# Nanobody mutations against a cold shock domain-containing protein

The target is a cold shock domain-containing protein from Enterobacteriaceae.

Target sequence: MSYKMAGIVKNYNILSVKGLIIPPDSRKDDLLHISAVNPRQSELLIPGSSIEFCRINGNRGPVAANIYLF

Starting nanobody, numbered sequentially along the chain: EVQLVESGGGLVQPGRSLTLSCAASGFTFSIAFMGWYRQAPGKQRELVAAIKSFGTFDADSVKGRFTISRDNAKNSIYLQMNSLRPEDTALYYCAAVTWEKTSRRYWGQGTQVTVSS

This is the structural model for those sequences.
Amino acid sequence: MSYKMAGIVKNYNILSVKGLIIPPDSRKDDLLHISAVNPRQSELLIPGSSIEFCRINGNRGPVAANIYLF
Amino acid sequence: EVQLVESGGGLVQPGRSLTLSCAASGFTFSIAFMGWYRQAPGKQRELVAAIKSFGTFDADSVKGRFTISRDNAKNSIYLQMNSLRPEDTALYYCAAVTWEKTSRRYWGQGTQVTVSS
């Protein structure tokens, strides 16, 4: 079970629908994929946006889930 | 009550340096995610630099010129701005992101930096 945490959108590529989150607790960025984002908030995925998320450890590293921009 | 108080802005010539300070209170400073944002007239507020317990991030536009740092004893972050350019002219905001109970983002009132001949 992962705690909910807050970070900052580092980047987001609209063509690949992927990006990175700068997390508060690790040197490794979390993977951001549009499928984990509330569809009403997709246009808020710009560098510097505040993002709430949970971490899931995936096969290719940490992945953000339950993403909410605030 | 969270407070963020920026200082150190001013009018400077191109190529000069300036140090911004932000004194913080009302949250657990040592684990907070903090940063500097800036907003030029007619533009969106943009991230300049961020700092956390394990490192820093710098935006590409300021990489190599600006350095964010933290002093936990003074509950403060700093932005050292070197080789200033006219396009760095903006209102600079200190920001804090906390998630202890509820995820919140807090802003200071901003400090103006003007780079002009």
């Amino acid at each position: 079970m992962s705690y909910k945490m807050a970070g900052i959108v580092k980047n987001y590529n609209i063509l690949s629908v992927k990006g990175l989150i700068i997390p508060p607790d690790s040197r490794k960025d979390d993977l951001l994929h549009i499928s984990a984002v509330n569809p009403r908030q997709s246009e808020l995925l710009i560098p510097g946006s505040s993002i709430e998320f949970c971490r899931i450890n995936g096969n290719r590293g940490p992945v953000a889930a339950n993403i909410y921009l605030f | 009550e969270v407070q963020l108080v920026e200082s150190g802005g001013g009018l400077v010539q191109p190529g000069r340096s300036l140090t911004l300070s932000c004194a913080a209170s009302g949250f657990t400073f040592s684990i907070a995610f903090m940063g500097w944002y800036r907003q030029a007239p007619g533009k969106q507020r943009e991230l300049v630099a961020a700092i956390k317990s394990f490192g820093t991030f710098d935006a590409d536009s300021v990489k190599g010129r600006f350095t964010i740092s933290r002093d936990n004893a003074k509950n403060s972050i700093y932005l050292q701005m070197n080789s200033l350019r006219p396009e760095d002219t903006a209102l600079y905001y200190c920001a804090a992101v906390t998630w202890e109970k509820t995820s919140r983002r807090y802003w200071g009132q901003g400090t103006q930096v003007t780079v002009s001949s």

All structures and mutation effects here come from computation, and none from laboratory measurement.

## 1. What happens on changing the binder's phenylalanine 54 to alanine?

Prediction: The variant ranks about level with its parent, the best design so far. In the binder's CDR2 loop, Phe54 lies against target Asp25, Ser26 and Arg27, and its backbone hydrogen-bonds to Arg27. Alanine keeps only the Asp25 and Ser26 contacts, so the ring appears dispensable. The starting design remains the parent.

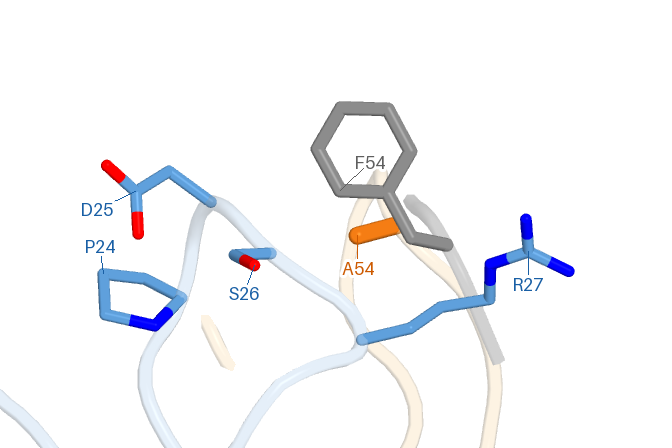
Phenylalanine 54 (gray, old) to alanine (orange, new), with target Pro24 through Arg27 in blue. These views use one predicted model apiece and draw its polar contacts as dashes; only those that persist from model to model count as bonds in the text.

## 2. What about lysine 52 to aspartate with phenylalanine 54 to tyrosine?

Prediction: The pair is expected to hurt greatly and is dropped. Binder Lys52 rests on target Ile22 and Pro24 and hydrogen-bonds to the backbone of Pro23 and Ser26. The variant cannot be placed reliably on the target. Aspartate's inability to donate those bonds is a plausible cause, though the tyrosine may contribute.

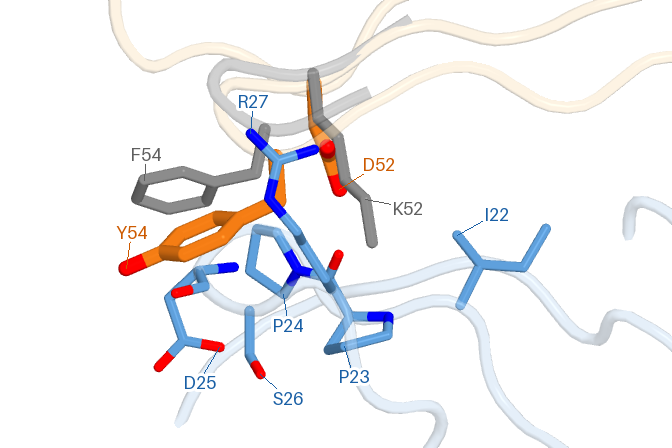
Lysine 52 to aspartate and phenylalanine 54 to tyrosine, overlaid on the parent's pose beside target Ile22 through Arg27.

## 3. How does serine 103 to valine fare?

Prediction: It ranks far lower, and serine stays. In the binder's CDR3 loop, Ser103 hydrogen-bonds to target Glu52 and sits against Phe70. Valine has no hydroxyl to offer the glutamate, which may matter, but its own contacts are too uncertain to describe.

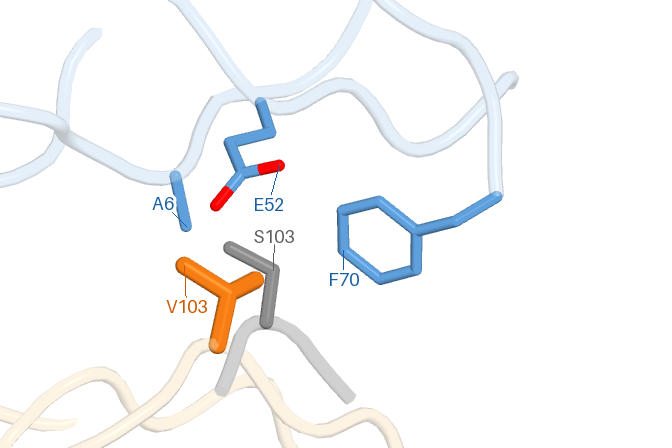
Serine 103 to valine, near target Ala6, Glu52 and Phe70.

## 4. What does arginine 104 to methionine do?

Prediction: The effect is roughly neutral, and the parent is kept. Either side chain only grazes target Phe70, so the charge seems unimportant. Binder Phe54 gains a contact with target Pro24 without evident benefit.

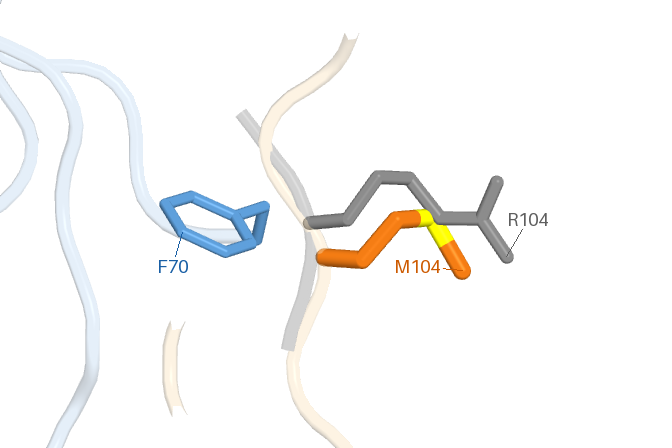
Arginine 104 to methionine, beside target Phe70.

## 5. What follows from arginine 105 to tryptophan?

Prediction: This mutation is predicted to weaken binding sharply and is set aside. Binder Arg105 touches and hydrogen-bonds to target Ser50, whereas the variant has no dependable bound arrangement. A broad, rigid ring may fit poorly where a flexible, positively charged chain can reach a polar partner.

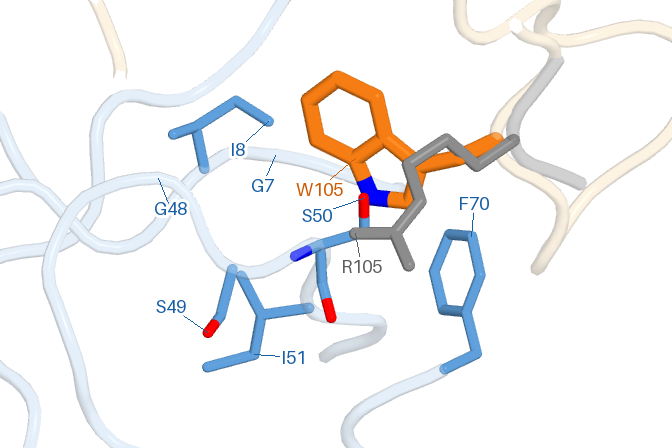
Arginine 105 to tryptophan, overlaid on the parent's pose near target Gly48, Ser50 and Phe70.

## 6. How do lysine 52 to aspartate and serine 103 to tryptophan fare together?

Prediction: The result is a much poorer predicted binder, so neither is kept. The pair removes the side chains that bond to the target's Pro23 and Ser26 backbone and to Glu52. No trustworthy complex emerges, and the two effects cannot be separated.

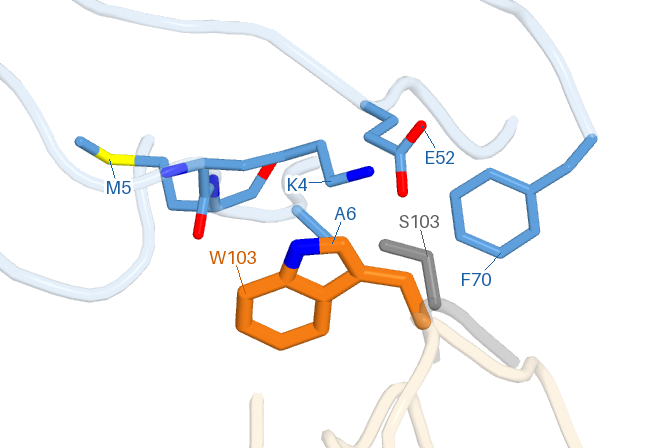
Serine 103 to tryptophan, overlaid on the parent's pose near target Lys4, Glu52 and Phe70.

## 7. What about phenylalanine 54 to tyrosine with serine 103 to aspartate?

Prediction: The predicted effect is strongly negative, and the parent stands. How this variant sits is uncertain. Aspartate would replace the hydroxyl bonded to target Glu52 with a repelling negative charge, but a cost from tyrosine beside target Asp25 through Arg27 cannot be excluded.

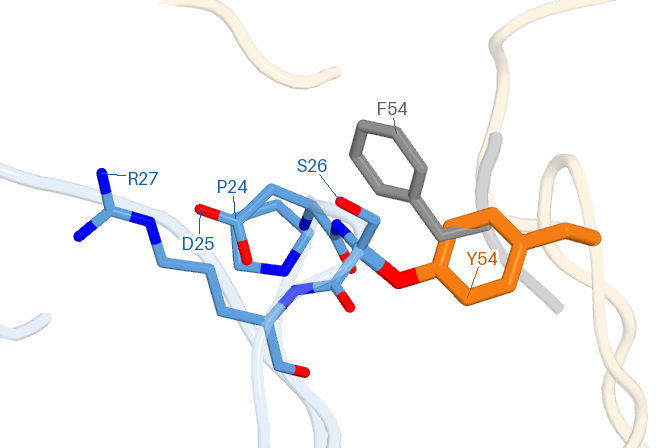
Phenylalanine 54 to tyrosine, with target Pro24 through Arg27.

## 8. What comes of arginine 104 to lysine?

Prediction: The ranking hardly moves, and arginine stays. Lysine preserves both the charge and the glancing contact with target Phe70, as suits a position at the edge of the interface.

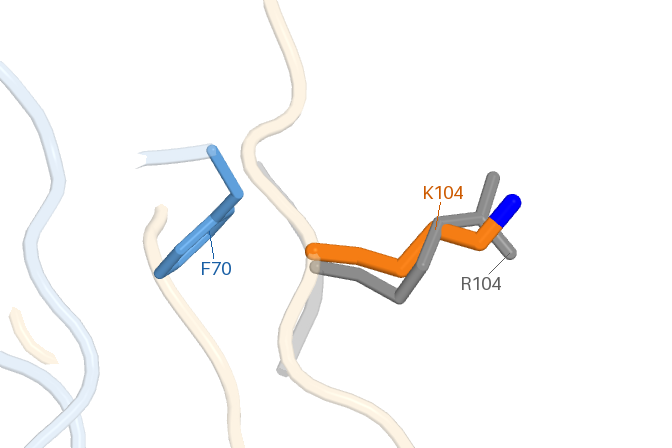
Arginine 104 to lysine, beside target Phe70.

## 9. What does serine 103 to lysine do?

Prediction: It is expected to hurt and is not retained. Although lysine could in principle pair with target Glu52, it makes no lasting target contact, giving up serine's hold on Glu52 and Phe70. Binder Arg104 instead forms a salt bridge with Glu52 and leans on Phe70, apparently without making up the loss.

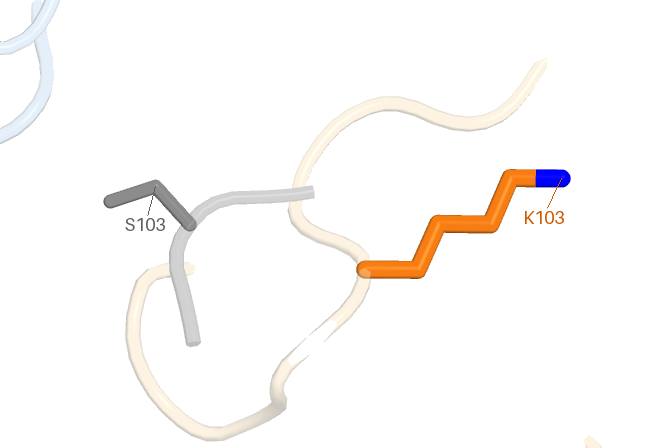
Serine 103 to lysine, with the parent overlaid on the new pose and no target residue near enough to draw.

## 10. What follows from phenylalanine 33 to isoleucine with arginine 105 to lysine?

Prediction: The pair is predicted to strengthen binding greatly, and this variant becomes the parent. In CDR1, binder Ile33 keeps the ring's contacts with target Gly7, Ile8 and Pro24 but releases Ile22 and Pro23. Binder Lys105 still touches target Ser50, while its hydrogen bond moves from Ser50 to the Gly48 backbone. Binder Val97 also reaches target Ile8. A smaller hydrophobic residue may let the surfaces settle together, though this step alone credits neither mutation.

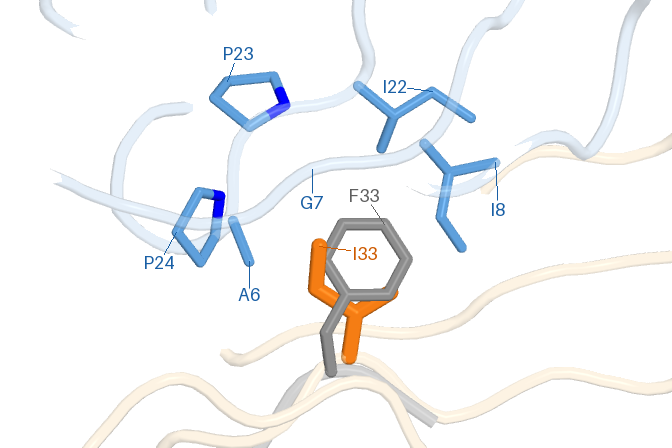
Phenylalanine 33 to isoleucine, among target Gly7, Ile8 and Ile22 through Pro24.

## 11. How do isoleucine 33 to serine and tryptophan 99 to phenylalanine fare together?

Prediction: The variant ranks far lower than the new parent and is dropped. Binder Ser33 keeps target Gly7 and Ile8 but trades Pro24 packing for hydrogen bonds to the Ile22 and Pro23 backbone. Binder Phe99 leaves target Pro24 and adds Lys4 and Glu52. Binder Lys52 also loses its Pro23 bond and Pro24 contact, and Phe54 loses target Ser26. Reduced packing around Pro24 may outweigh the new bonds.

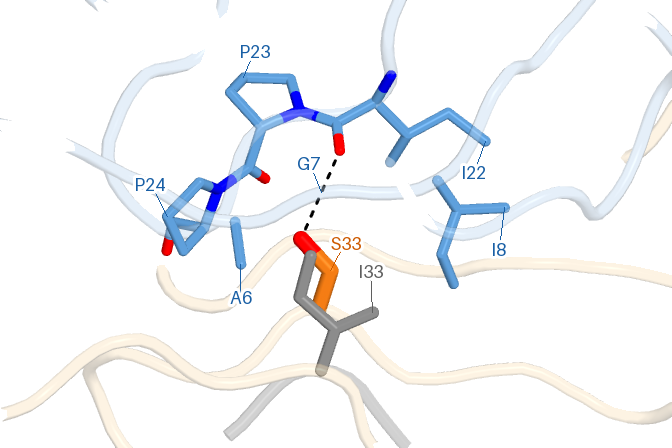
Isoleucine 33 to serine, among target Gly7, Ile8 and Ile22 through Pro24.

## 12. What about phenylalanine 54 to histidine with arginine 104 to methionine?

Prediction: Little change is expected, and neither is adopted. Binder His54 stays against target Asp25 and Ser26, exchanging the Arg27 contacts for a hydrogen bond to the Asp25 backbone. Methionine, like arginine, merely brushes target Phe70. Both positions again look tolerant.

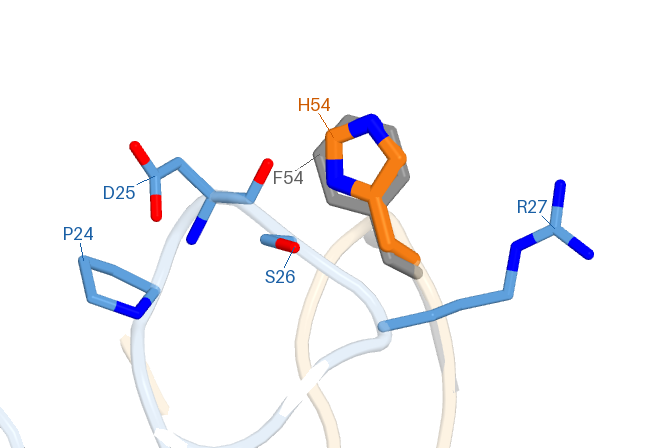
Phenylalanine 54 to histidine, with target Pro24 through Arg27.

## 13. What comes of isoleucine 31 to alanine with serine 103 to asparagine?

Prediction: The predicted effect is negative, so the parent is unchanged. Alanine loses isoleucine's faint contact with target Pro24, and binder Lys52 slips off that proline too. Asparagine still bonds to target Glu52 and touches Phe70, but no longer nestles against the glutamate. Either mutation could be responsible.

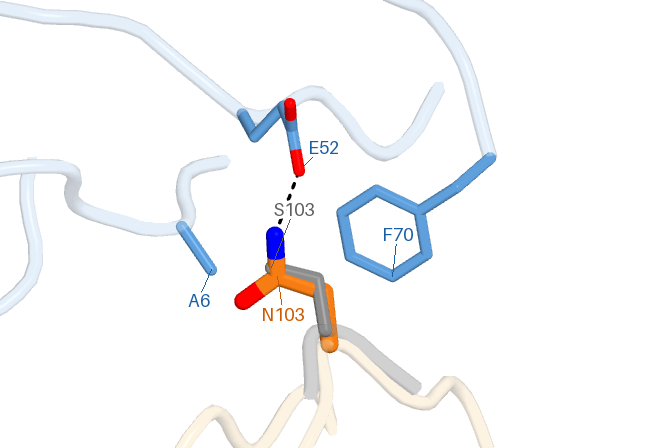
Serine 103 to asparagine, near target Ala6, Glu52 and Phe70.

## 14. What do tryptophan 99 to tyrosine and arginine 104 to proline do together?

Prediction: They give a far poorer predicted binder and are discarded. Binder Tyr99 keeps target Ala6 but swaps Met5 and Pro24 for Lys4 and Glu52. Binder Pro104 presses against target Phe70, and binder Ile33 and Val97 gain contacts, yet Ser103 loses target Glu52 and Phe70 altogether. Proline's constrained backbone may distort CDR3, although the tyrosine's share is unknown.

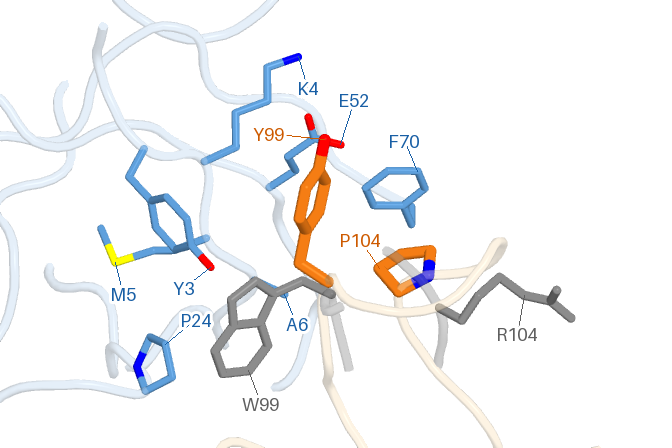
Tryptophan 99 to tyrosine and arginine 104 to proline, with target Lys4, Met5, Glu52 and Phe70.

## 15. How does arginine 104 to lysine fare in the current parent?

Prediction: It ranks about the same, as in step 8, and is not carried forward. Both side chains only skim target Phe70.

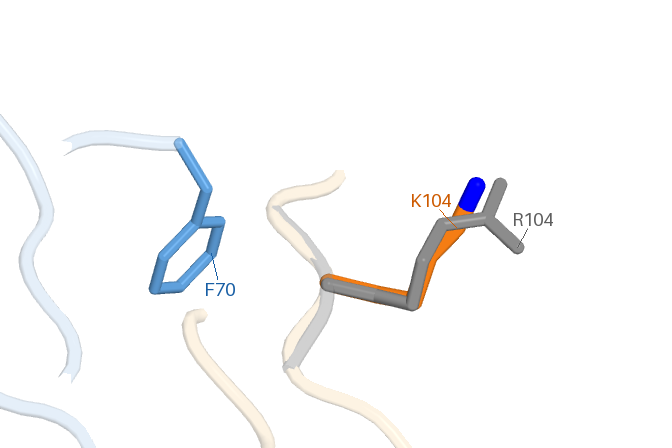
Arginine 104 to lysine, next to target Phe70.

## 16. What does tryptophan 99 to phenylalanine do alone?

Prediction: It is expected to help and joins the parent. The smaller ring keeps target Met5 and Ala6, leaves Pro24 and adds Lys4 and Glu52, suggesting a better fit against the target's strands. Binder Ile33, Phe54 and Val97 gain target Ile22, Pro24 and Ser50, respectively, while Phe54 loses its backbone bond to Arg27. The step 11 variant differs from this one only by binder Ser33, which ties that loss to the serine.

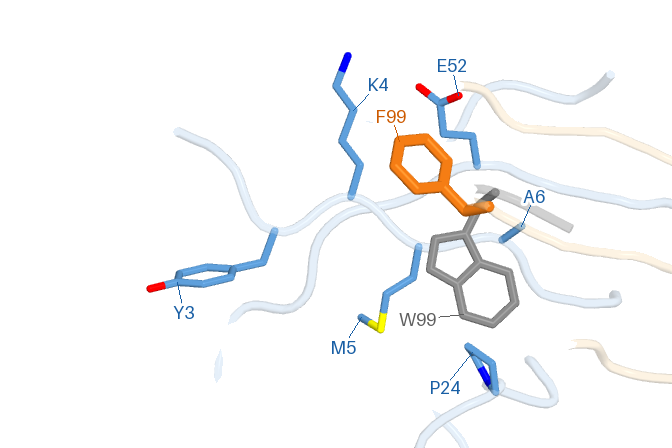
Tryptophan 99 to phenylalanine, with target Tyr3 through Ala6, Pro24 and Glu52.

## 17. What follows from lysine 105 to arginine?

Prediction: The effect is about neutral, and lysine stays. Both residues hydrogen-bond to the target's Gly48 backbone and lie against Ser50 and Phe70. Their equivalence suggests that binder Ile33 drove the gain in step 10, though the parent has since changed.

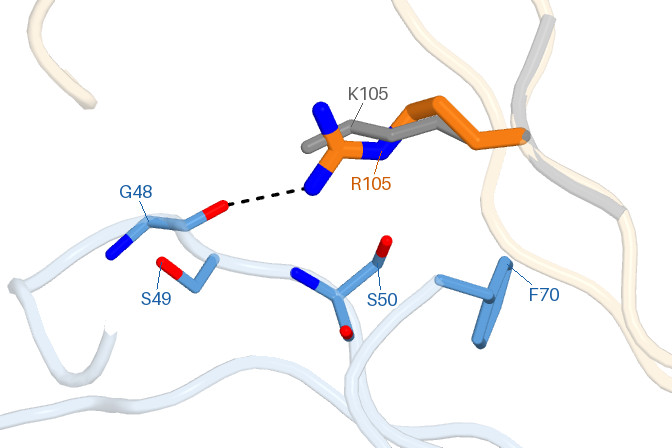
Lysine 105 to arginine, near target Gly48, Ser49, Ser50 and Phe70.

## 18. What comes of lysine 52 to arginine?

Prediction: The predicted effect is positive, and the mutation is kept. Arginine preserves the bonds to the target's Pro23 and Ser26 backbone and the Ile22 contact, and adds packing against Pro24, while binder Ile33 releases Ile22. Its flat guanidinium group may cover this target loop better while still donating hydrogen bonds.

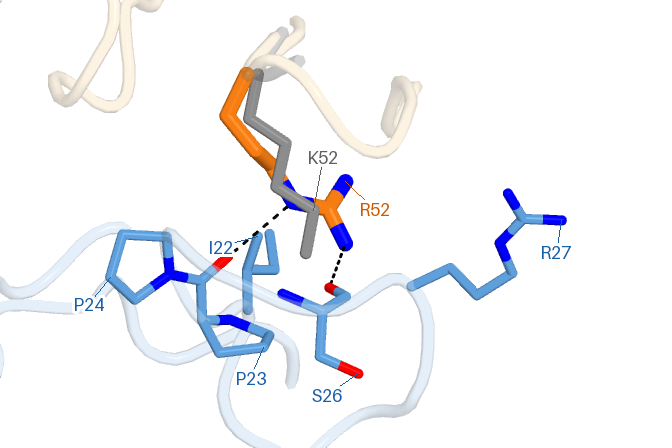
Lysine 52 to arginine, with target Ile22, Pro23, Pro24, Ser26 and Arg27.

## Which design ranks highest?

The step 18 design ranks far higher than the start and has a confidently predicted interface. It carries phenylalanine 33 to isoleucine, lysine 52 to arginine, tryptophan 99 to phenylalanine and arginine 105 to lysine.

Final sequence: EVQLVESGGGLVQPGRSLTLSCAASGFTFSIAIMGWYRQAPGKQRELVAAIRSFGTFDADSVKGRFTISRDNAKNSIYLQMNSLRPEDTALYYCAAVTFEKTSRKYWGQGTQVTVSS

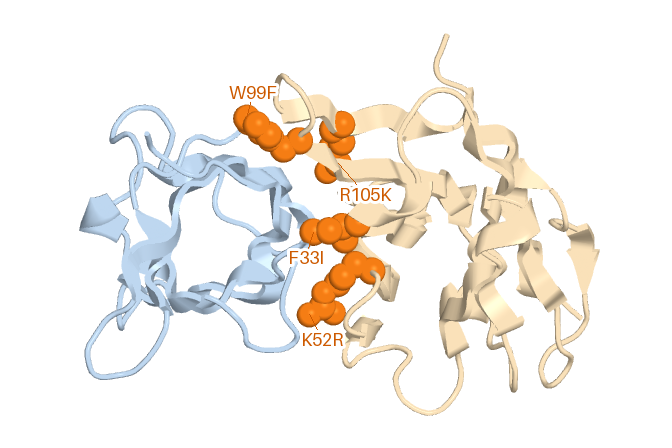
The final complex, with the target pale blue, the binder pale orange and side chains that differ from the start as orange spheres.

## What does this target want from a binder?

The predictions favor moderately sized hydrophobic side chains against the target's strands: isoleucine at binder position 33, over target Gly7 and Ile8, and phenylalanine at 99, over Met5 and Ala6. They also favor hydrogen-bond donors: arginine at 52 for the target's Pro23 and Ser26 backbone, a small serine at 103 for Glu52, and lysine or arginine at 105 for the Gly48 backbone. Binder Tyr37, Leu47, Phe57 and Val97 complete the modelled interface, but no step varies them.

Binder position 54 tolerates alanine or histidine, and 104 tolerates methionine or lysine. The predictions disfavor serine at 33, tryptophan at 105 and valine or lysine at 103. Aspartate at 52, proline at 104 and the other replacements tried at 103 also look unfavorable, though that evidence comes only from paired mutations.